# Shaping a minibinder for the FdxN element excision controlling factor protein

A tyrosine near the C terminus of our target, the bacterial FdxN element excision controlling factor protein, lay where several helices of an 81-residue minibinder came together. From there the site ran across neighbouring loops, strands and helices. Every structure and every statement about binding here came from computational prediction, with nothing measured.

Target sequence: MIKNNKMEKLERYRTCIKQLLTDYASLSPSDGEAETELVFDTDRDHYQVVYTGWKNRKPMYGCVLHLDIKGEKIWIQHDGTEIGIADELVKLGVPKSDIVLAFHEPLIRWYTGFAVG

Starting binder: GPFEERTEAERRRIYTEEELREYQKVFDSYSDEMRDVVLLPTDEARLAEFLKLKAKYEKAPYAYELANDFRHIEENLRAHQ

Predicted starting complex, target first:
Amino acid sequence: MIKNNKMEKLERYRTCIKQLLTDYASLSPSDGEAETELVFDTDRDHYQVVYTGWKNRKPMYGCVLHLDIKGEKIWIQHDGTEIGIADELVKLGVPKSDIVLAFHEPLIRWYTGFAVG
Amino acid sequence: GPFEERTEAERRRIYTEEELREYQKVFDSYSDEMRDVVLLPTDEARLAEFLKLKAKYEKAPYAYELANDFRHIEENLRAHQ
Repeated sequence: MIKNNKMEKLERYRTCIKQLLTDYASLSPSDGEAETELVFDTDRDHYQVVYTGWKNRKPMYGCVLHLDIKGEKIWIQHDGTEIGIADELVKLGVPKSDIVLAFHEPLIRWYTGFAVG
Repeated sequence: GPFEERTEAERRRIYTEEELREYQKVFDSYSDEMRDVVLLPTDEARLAEFLKLKAKYEKAPYAYELANDFRHIEENLRAHQ
């Protein structure tokens, strides 16, 4: 079977995303009050790191990272990392034209240096 | 990997629900102001007003969470000058 360049690209993007998120989740929280969990929907290309736990008798829940593959591009729905997941993807060889900062409205995306959509 | 040790900012992103609501308010305000900036008619005006906006939010709560966005937008706006 001959795969086209589109399928090879998408497989690379899936690999990049899973590795980055797995590397993030493998770190222990410094305060020990929360856990990070990987949530990968490989059938629909939705990829998350979420945290759960308790701090000062209050429940903690939130998304640290949410990336989708959509339209042959990586859509960053949320990025709570200091280093910036978009920059890490660029270092791994993903062109900026294939990265969407989806937490911005489309009008603002034109001015970020990444893709609009 | 690039995440071998979490930074102080990443540790603070393990938020309570109240903290998440407060961050969302800051981001919404920032996003509304950014919309006004990008609607300006010239690249020069957009950069000048963006730099004022950046200076405002660098002194506000959650500046750490916005820092990458500041860098990306500034770099792009300067490249168009």

That tyrosine was target Tyr111. Each trial mutated the binder and compared it with the baseline, the best design up to that point.

## The binder's fourth helix and its neighbours

Trial 1 changed Asn68 to Tyr and Asn76 to Gly, both in the fourth helix. Asn68 had hydrogen-bonded to the backbone of target Glu82, while Asn76 had rested against target Tyr111, Thr112 and Gly113. Predicted binding was weaker. The new tyrosine reached target Gly84, Ala86 and Leu101 but lacked the hydrogen bond, and the glycine made little contact. Either loss could have mattered, as could glycine's tendency to loosen helices.

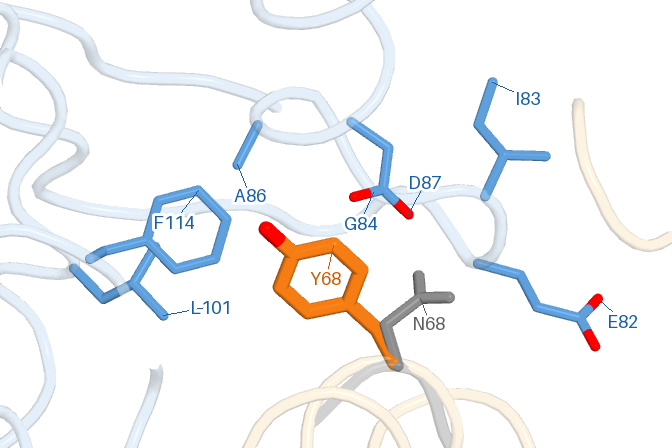
Asn68 to Tyr near target Glu82, Gly84, Ala86 and Leu101, with the old side chain gray, the new one orange and target residues blue. The close-ups each come from a single predicted structure, whose polar contacts are dashed; some don't hold up in repeat predictions, and the text doesn't count them.

Trial 2 changed His80 to Arg at the end of that helix, where histidine had no lasting target contact. This was expected to enhance affinity and became the baseline. Arg80 hydrogen-bonded to the backbone of target Trp110 and lay against target Tyr111, which also gained a hydrogen bond from binder Arg46. Arginine's longer reach probably helped.

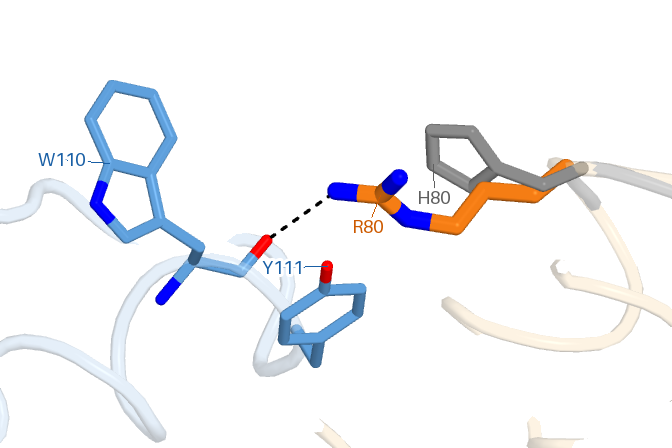
His80 to Arg beside target Trp110 and Tyr111.

Trial 3 combined Leu39 to Gln, in the second helix against target Leu107, with Glu65 to Leu, at a fourth-helix position lacking a steady partner. Predicted binding was stronger, and both were carried forward. Gln39 still touched Leu107, while Leu65 settled against target Glu82. Removing a negative charge near that glutamate may have helped, although neither mutation was tested alone.

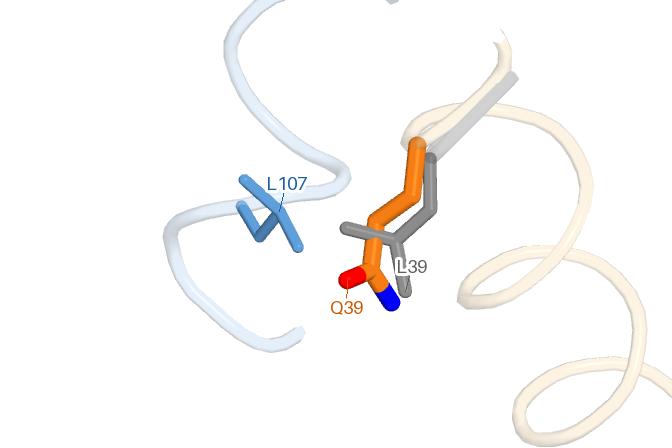
Leu39 to Gln beside target Leu107.

## The binder's N-terminal segment

Trial 4 changed Arg6 to Ser, at a loop position then touching target Ile83. The mutation was predicted to be neutral, so the baseline stayed. Serine found no regular partner, suggesting that the old contact contributed little.

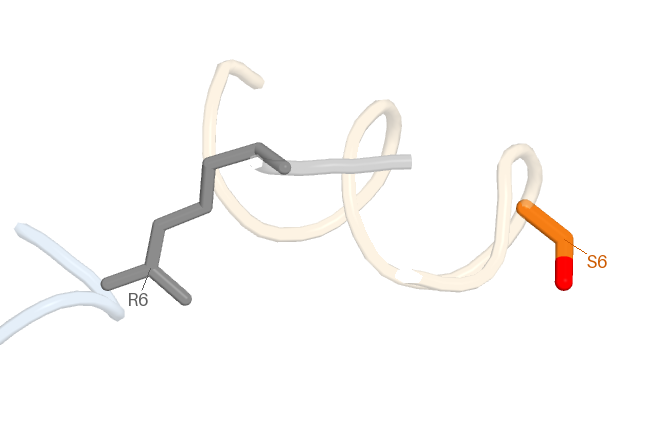
Arg6 to Ser, with the old binder overlaid on the new pose.

Trial 5 changed Glu10 to His and Arg12 to Val in the first helix. Glu10 had grazed target Glu82; Arg12 had touched target Tyr24 and Pro29 and hydrogen-bonded to Thr36 and the Leu27 backbone. Predicted binding was about the same, and neither was kept. Histidine met target Glu82 and Ile83, and valine met Ser28 and Pro29, perhaps offsetting the lost bonds.

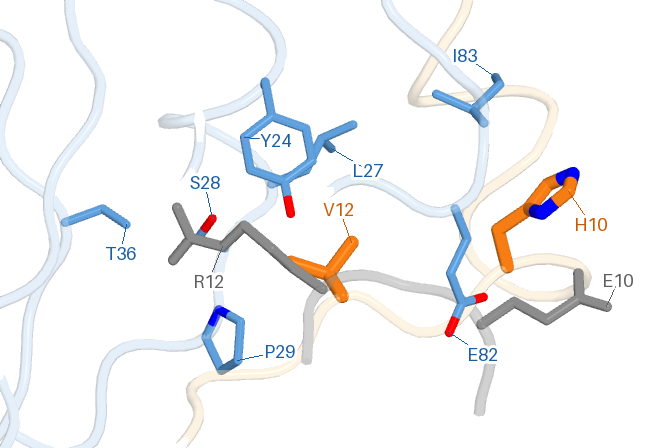
Glu10 to His and Arg12 to Val among target Tyr24, Leu27, Pro29, Glu82 and Ile83.

## The second helix and the surrounding charges

Trial 6 changed Arg35 to Ile in the second helix and Arg46 to Pro in the third. Arg35 had formed a salt bridge with target Glu105, and Arg46 a hydrogen bond with target Tyr111. The pair was expected to reduce affinity. Ile35 contacted target Glu105, Leu107 and Ile108 without the bridge, while Pro46 scarcely reached Tyr111. Lost polar contacts or proline's disruption of a helix could have been responsible.

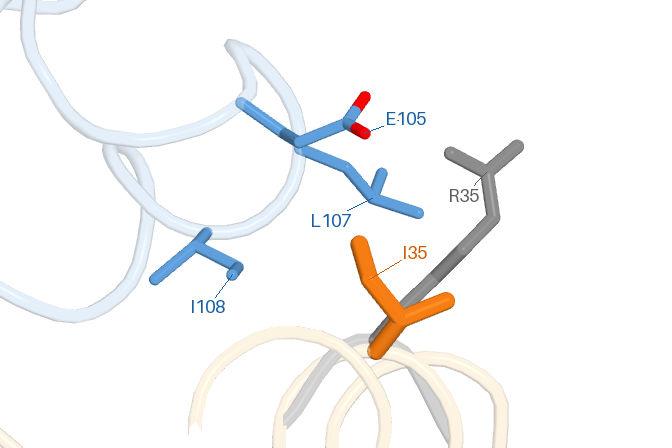
Arg35 to Ile near target Glu105, Leu107 and Ile108.

Trial 7 changed Glu17 to Pro at the start of the second helix, where glutamate had only brushed target Pro59 and Tyr61. It was predicted to be beneficial and joined the baseline. Pro17 nestled against target Tyr51, Met60, Tyr61 and Gly62, and binder Arg6 gained a salt bridge with target Glu82. The ring probably suited this largely nonpolar patch, and a helix's first turn accommodates proline well because it needs no backbone NH there.

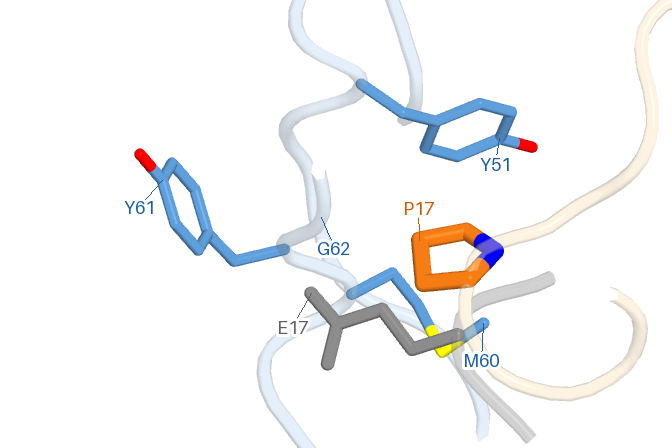
Glu17 to Pro near target Tyr51, Met60, Tyr61 and Gly62, with the old binder overlaid on the new pose.

Trial 8 changed Arg71 to Lys, at a fourth-helix salt bridge with target Asp87. Predicted affinity held steady, and arginine stayed. Lysine preserved the bridge, so either positive side chain apparently served.

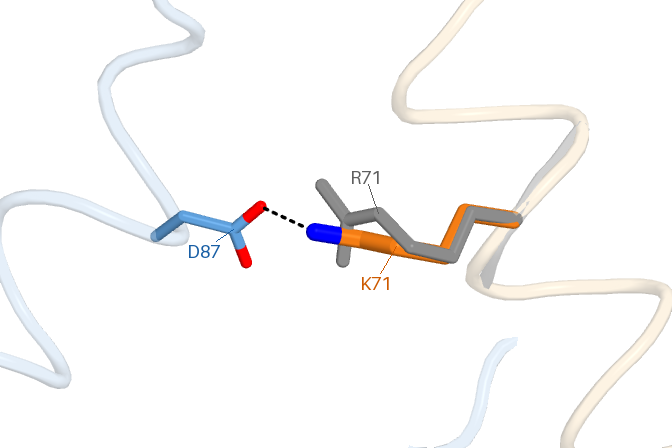
Arg71 to Lys opposite target Asp87.

Trial 9 changed Arg35 to Asn, again at the salt bridge with target Glu105. This was predicted to be neutral and was set aside. Asparagine hydrogen-bonded to the same glutamate, suggesting that charge was dispensable here.

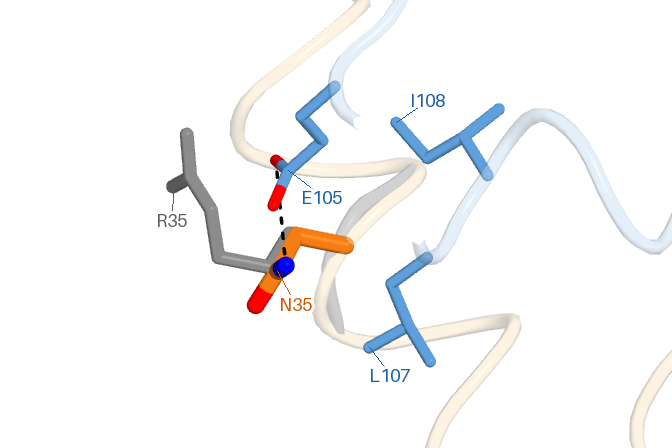
Arg35 to Asn near target Glu105, Leu107 and Ile108.

## Around target His104 and Tyr24

Trial 10 paired Tyr15 to Asn, in a loop, with Asp69 to Ala, in the fourth helix. The old residues had hydrogen-bonded to target Glu82 and His104, respectively. Together the mutations were predicted to be deleterious. Asn15 lay against target Tyr51, Ala69 hardly reached His104, and the binder shifted. The lost bonds may have helped hold it in position, though their contributions could not be separated.

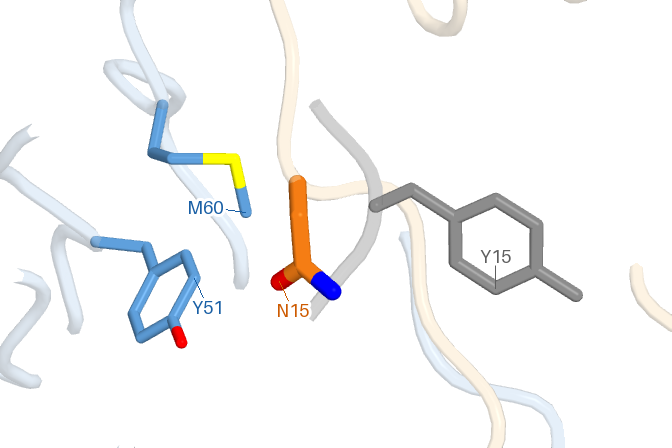
Tyr15 to Asn near target Tyr51 and Met60, with the old binder overlaid on the new pose.

Trial 11 changed Arg12 to Gly. In this baseline, arginine had touched target Leu27 and bonded through its own backbone to target Tyr24. Expected affinity was essentially unchanged, and the baseline stood. Glycine only skimmed those residues and Ile83, so the old contacts seemed expendable.

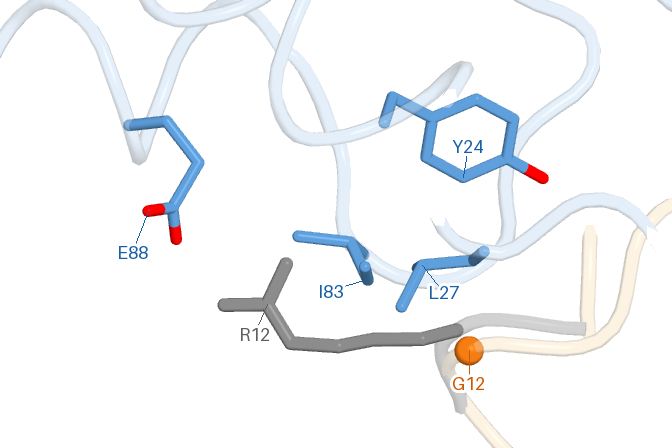
Arg12 to Gly near target Tyr24, Leu27, Ile83 and Glu88.

Trial 12 changed Gln24 to Gly in the second helix, where glutamine had made faint contact with target His78. It was predicted to be neutral and was not retained. Glycine had no consistent partner, but there had probably been little to lose.

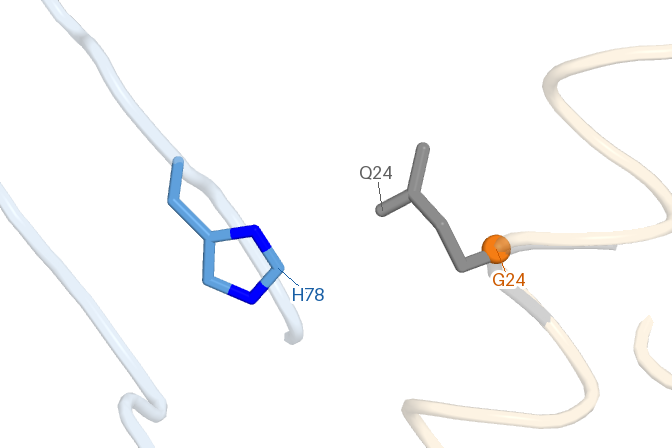
Gln24 to Gly near target His78.

Trial 13 changed the same Gln24 to Leu, along with Phe27 to Ile. The phenylalanine had pressed against target Phe103 and His104. Predicted binding was far weaker. Neither replacement maintained contact, and the binder moved on the target. Given the tolerance for glycine at position 24, losing the aromatic ring was the likelier cause, although an effect of leucine could not be excluded.

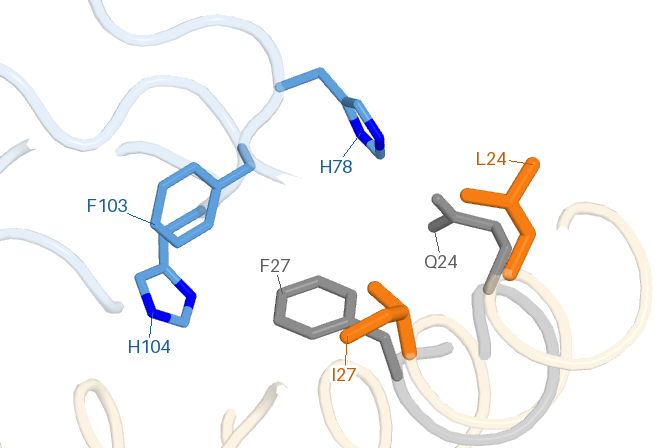
Gln24 to Leu and Phe27 to Ile near target His78, Phe103 and His104.

## Along the target's loops

Trial 14 changed Arg21 to Lys, at a second-helix position just within reach of target Tyr61. Predicted binding was similar, leaving the baseline in place. Lysine made no persistent contact, consistent with a peripheral role.

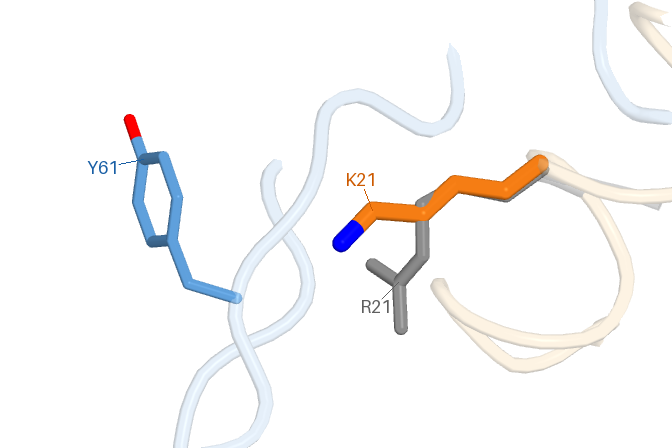
Arg21 to Lys near target Tyr61.

Trial 15 changed Tyr15 to Leu and returned Gln39 to Leu. Tyrosine had bonded to target Glu82, and glutamine had touched target Leu107. The combination was predicted to be neutral and was not adopted. Leu15 grazed target Tyr51 and Gly80, while Leu39 kept the Leu107 contact. Unless the effects cancelled, this pointed toward position 65 in trial 3 and position 69 in trial 10.

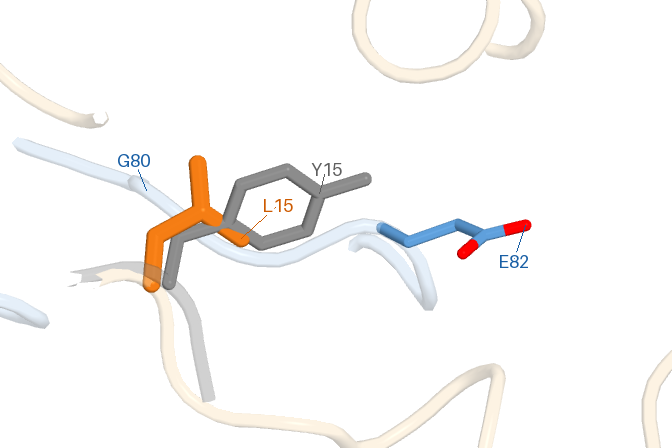
Tyr15 to Leu near target Gly80 and Glu82.

Trial 16 changed Arg11 to Leu in the first helix, where arginine had leaned on target Ile83. The mutation was expected to reduce affinity. Leucine lost that contact, and binder Arg13 and Ile14 lost theirs with target Tyr24. The long arginine may have helped seat the whole segment.

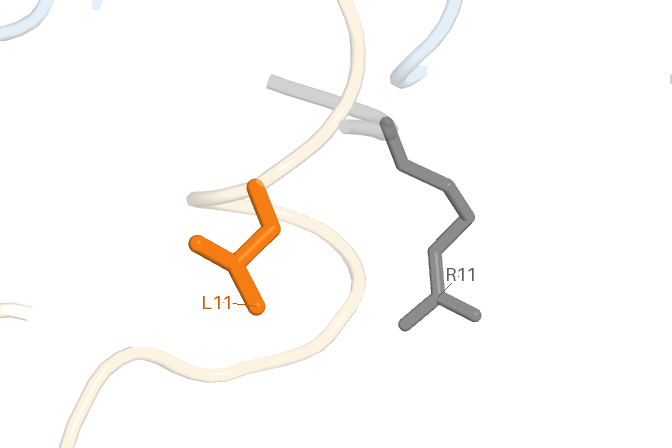
Arg11 to Leu, with the old binder overlaid on the new pose.

Trial 17 changed Leu65 to Phe, where leucine had covered target Thr81 and Glu82. Predicted affinity stayed level, and leucine remained. The ring also reached target Gly80, but binder Asn68 lost its bond to the Glu82 backbone, possibly cancelling any gain.

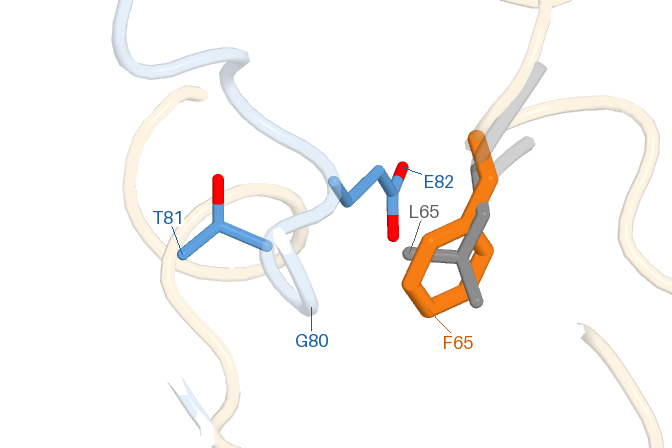
Leu65 to Phe beside target Gly80, Thr81 and Glu82.

Trial 18 changed Arg35 to Tyr, replacing the salt-bridge partner of target Glu105. This was predicted to be neutral, so the baseline held. Tyrosine lay against target Glu105 and Leu107, suggesting that packing could substitute for charge pairing.

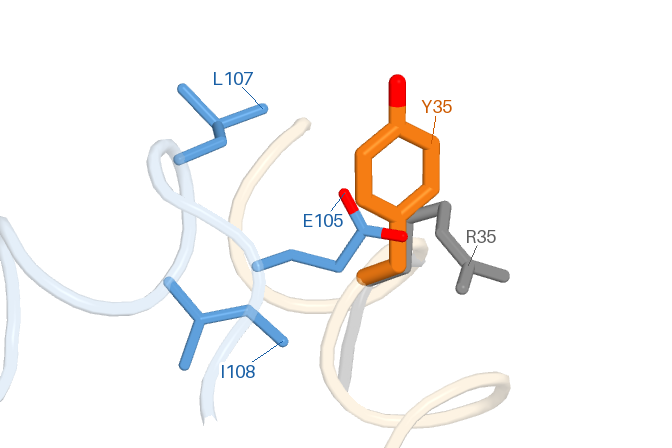
Arg35 to Tyr near target Glu105, Leu107 and Ile108.

## The whole interface

The best design carried Glu17 to Pro, Leu39 to Gln, Glu65 to Leu and His80 to Arg. Its predicted binding was far stronger than that of the start, and its interface was modelled with confidence.

Final binder: GPFEERTEAERRRIYTPEELREYQKVFDSYSDEMRDVVQLPTDEARLAEFLKLKAKYEKAPYAYLLANDFRHIEENLRARQ

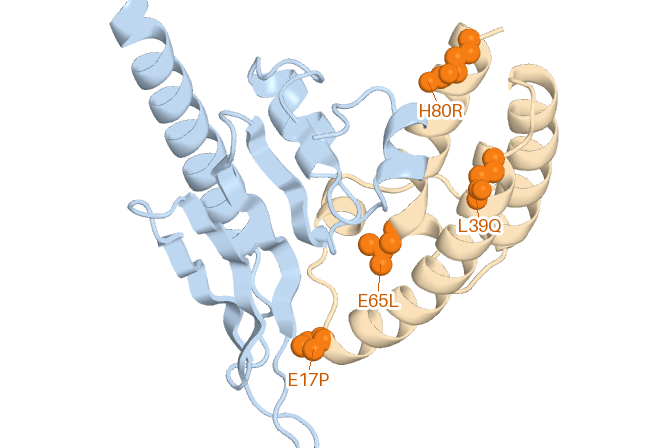
The final complex, with the target pale blue, the binder pale orange and side chains that differ from the start as orange spheres.

So what did this target want? The predictions most clearly favored proline at binder position 17, against the target's Tyr51 and Met60 patch, and arginine at 80, reaching target Trp110 and Tyr111. They also preferred arginine over leucine at 11, beside target Ile83.

Less directly, paired mutations supported an aromatic ring at binder position 27 and aspartate at 69 around target His104. They likewise supported a nonpolar residue at 65 and asparagine at 68 along target Glu82. Either arginine or lysine served at 71, opposite target Asp87, while binder positions 6, 12, 21 and 35 tolerated substitution.

The predictions argued against combinations that put proline or glycine into the helices at binder positions 46 and 76, beside target Tyr111, and most strongly against the one that removed the ring of binder Phe27.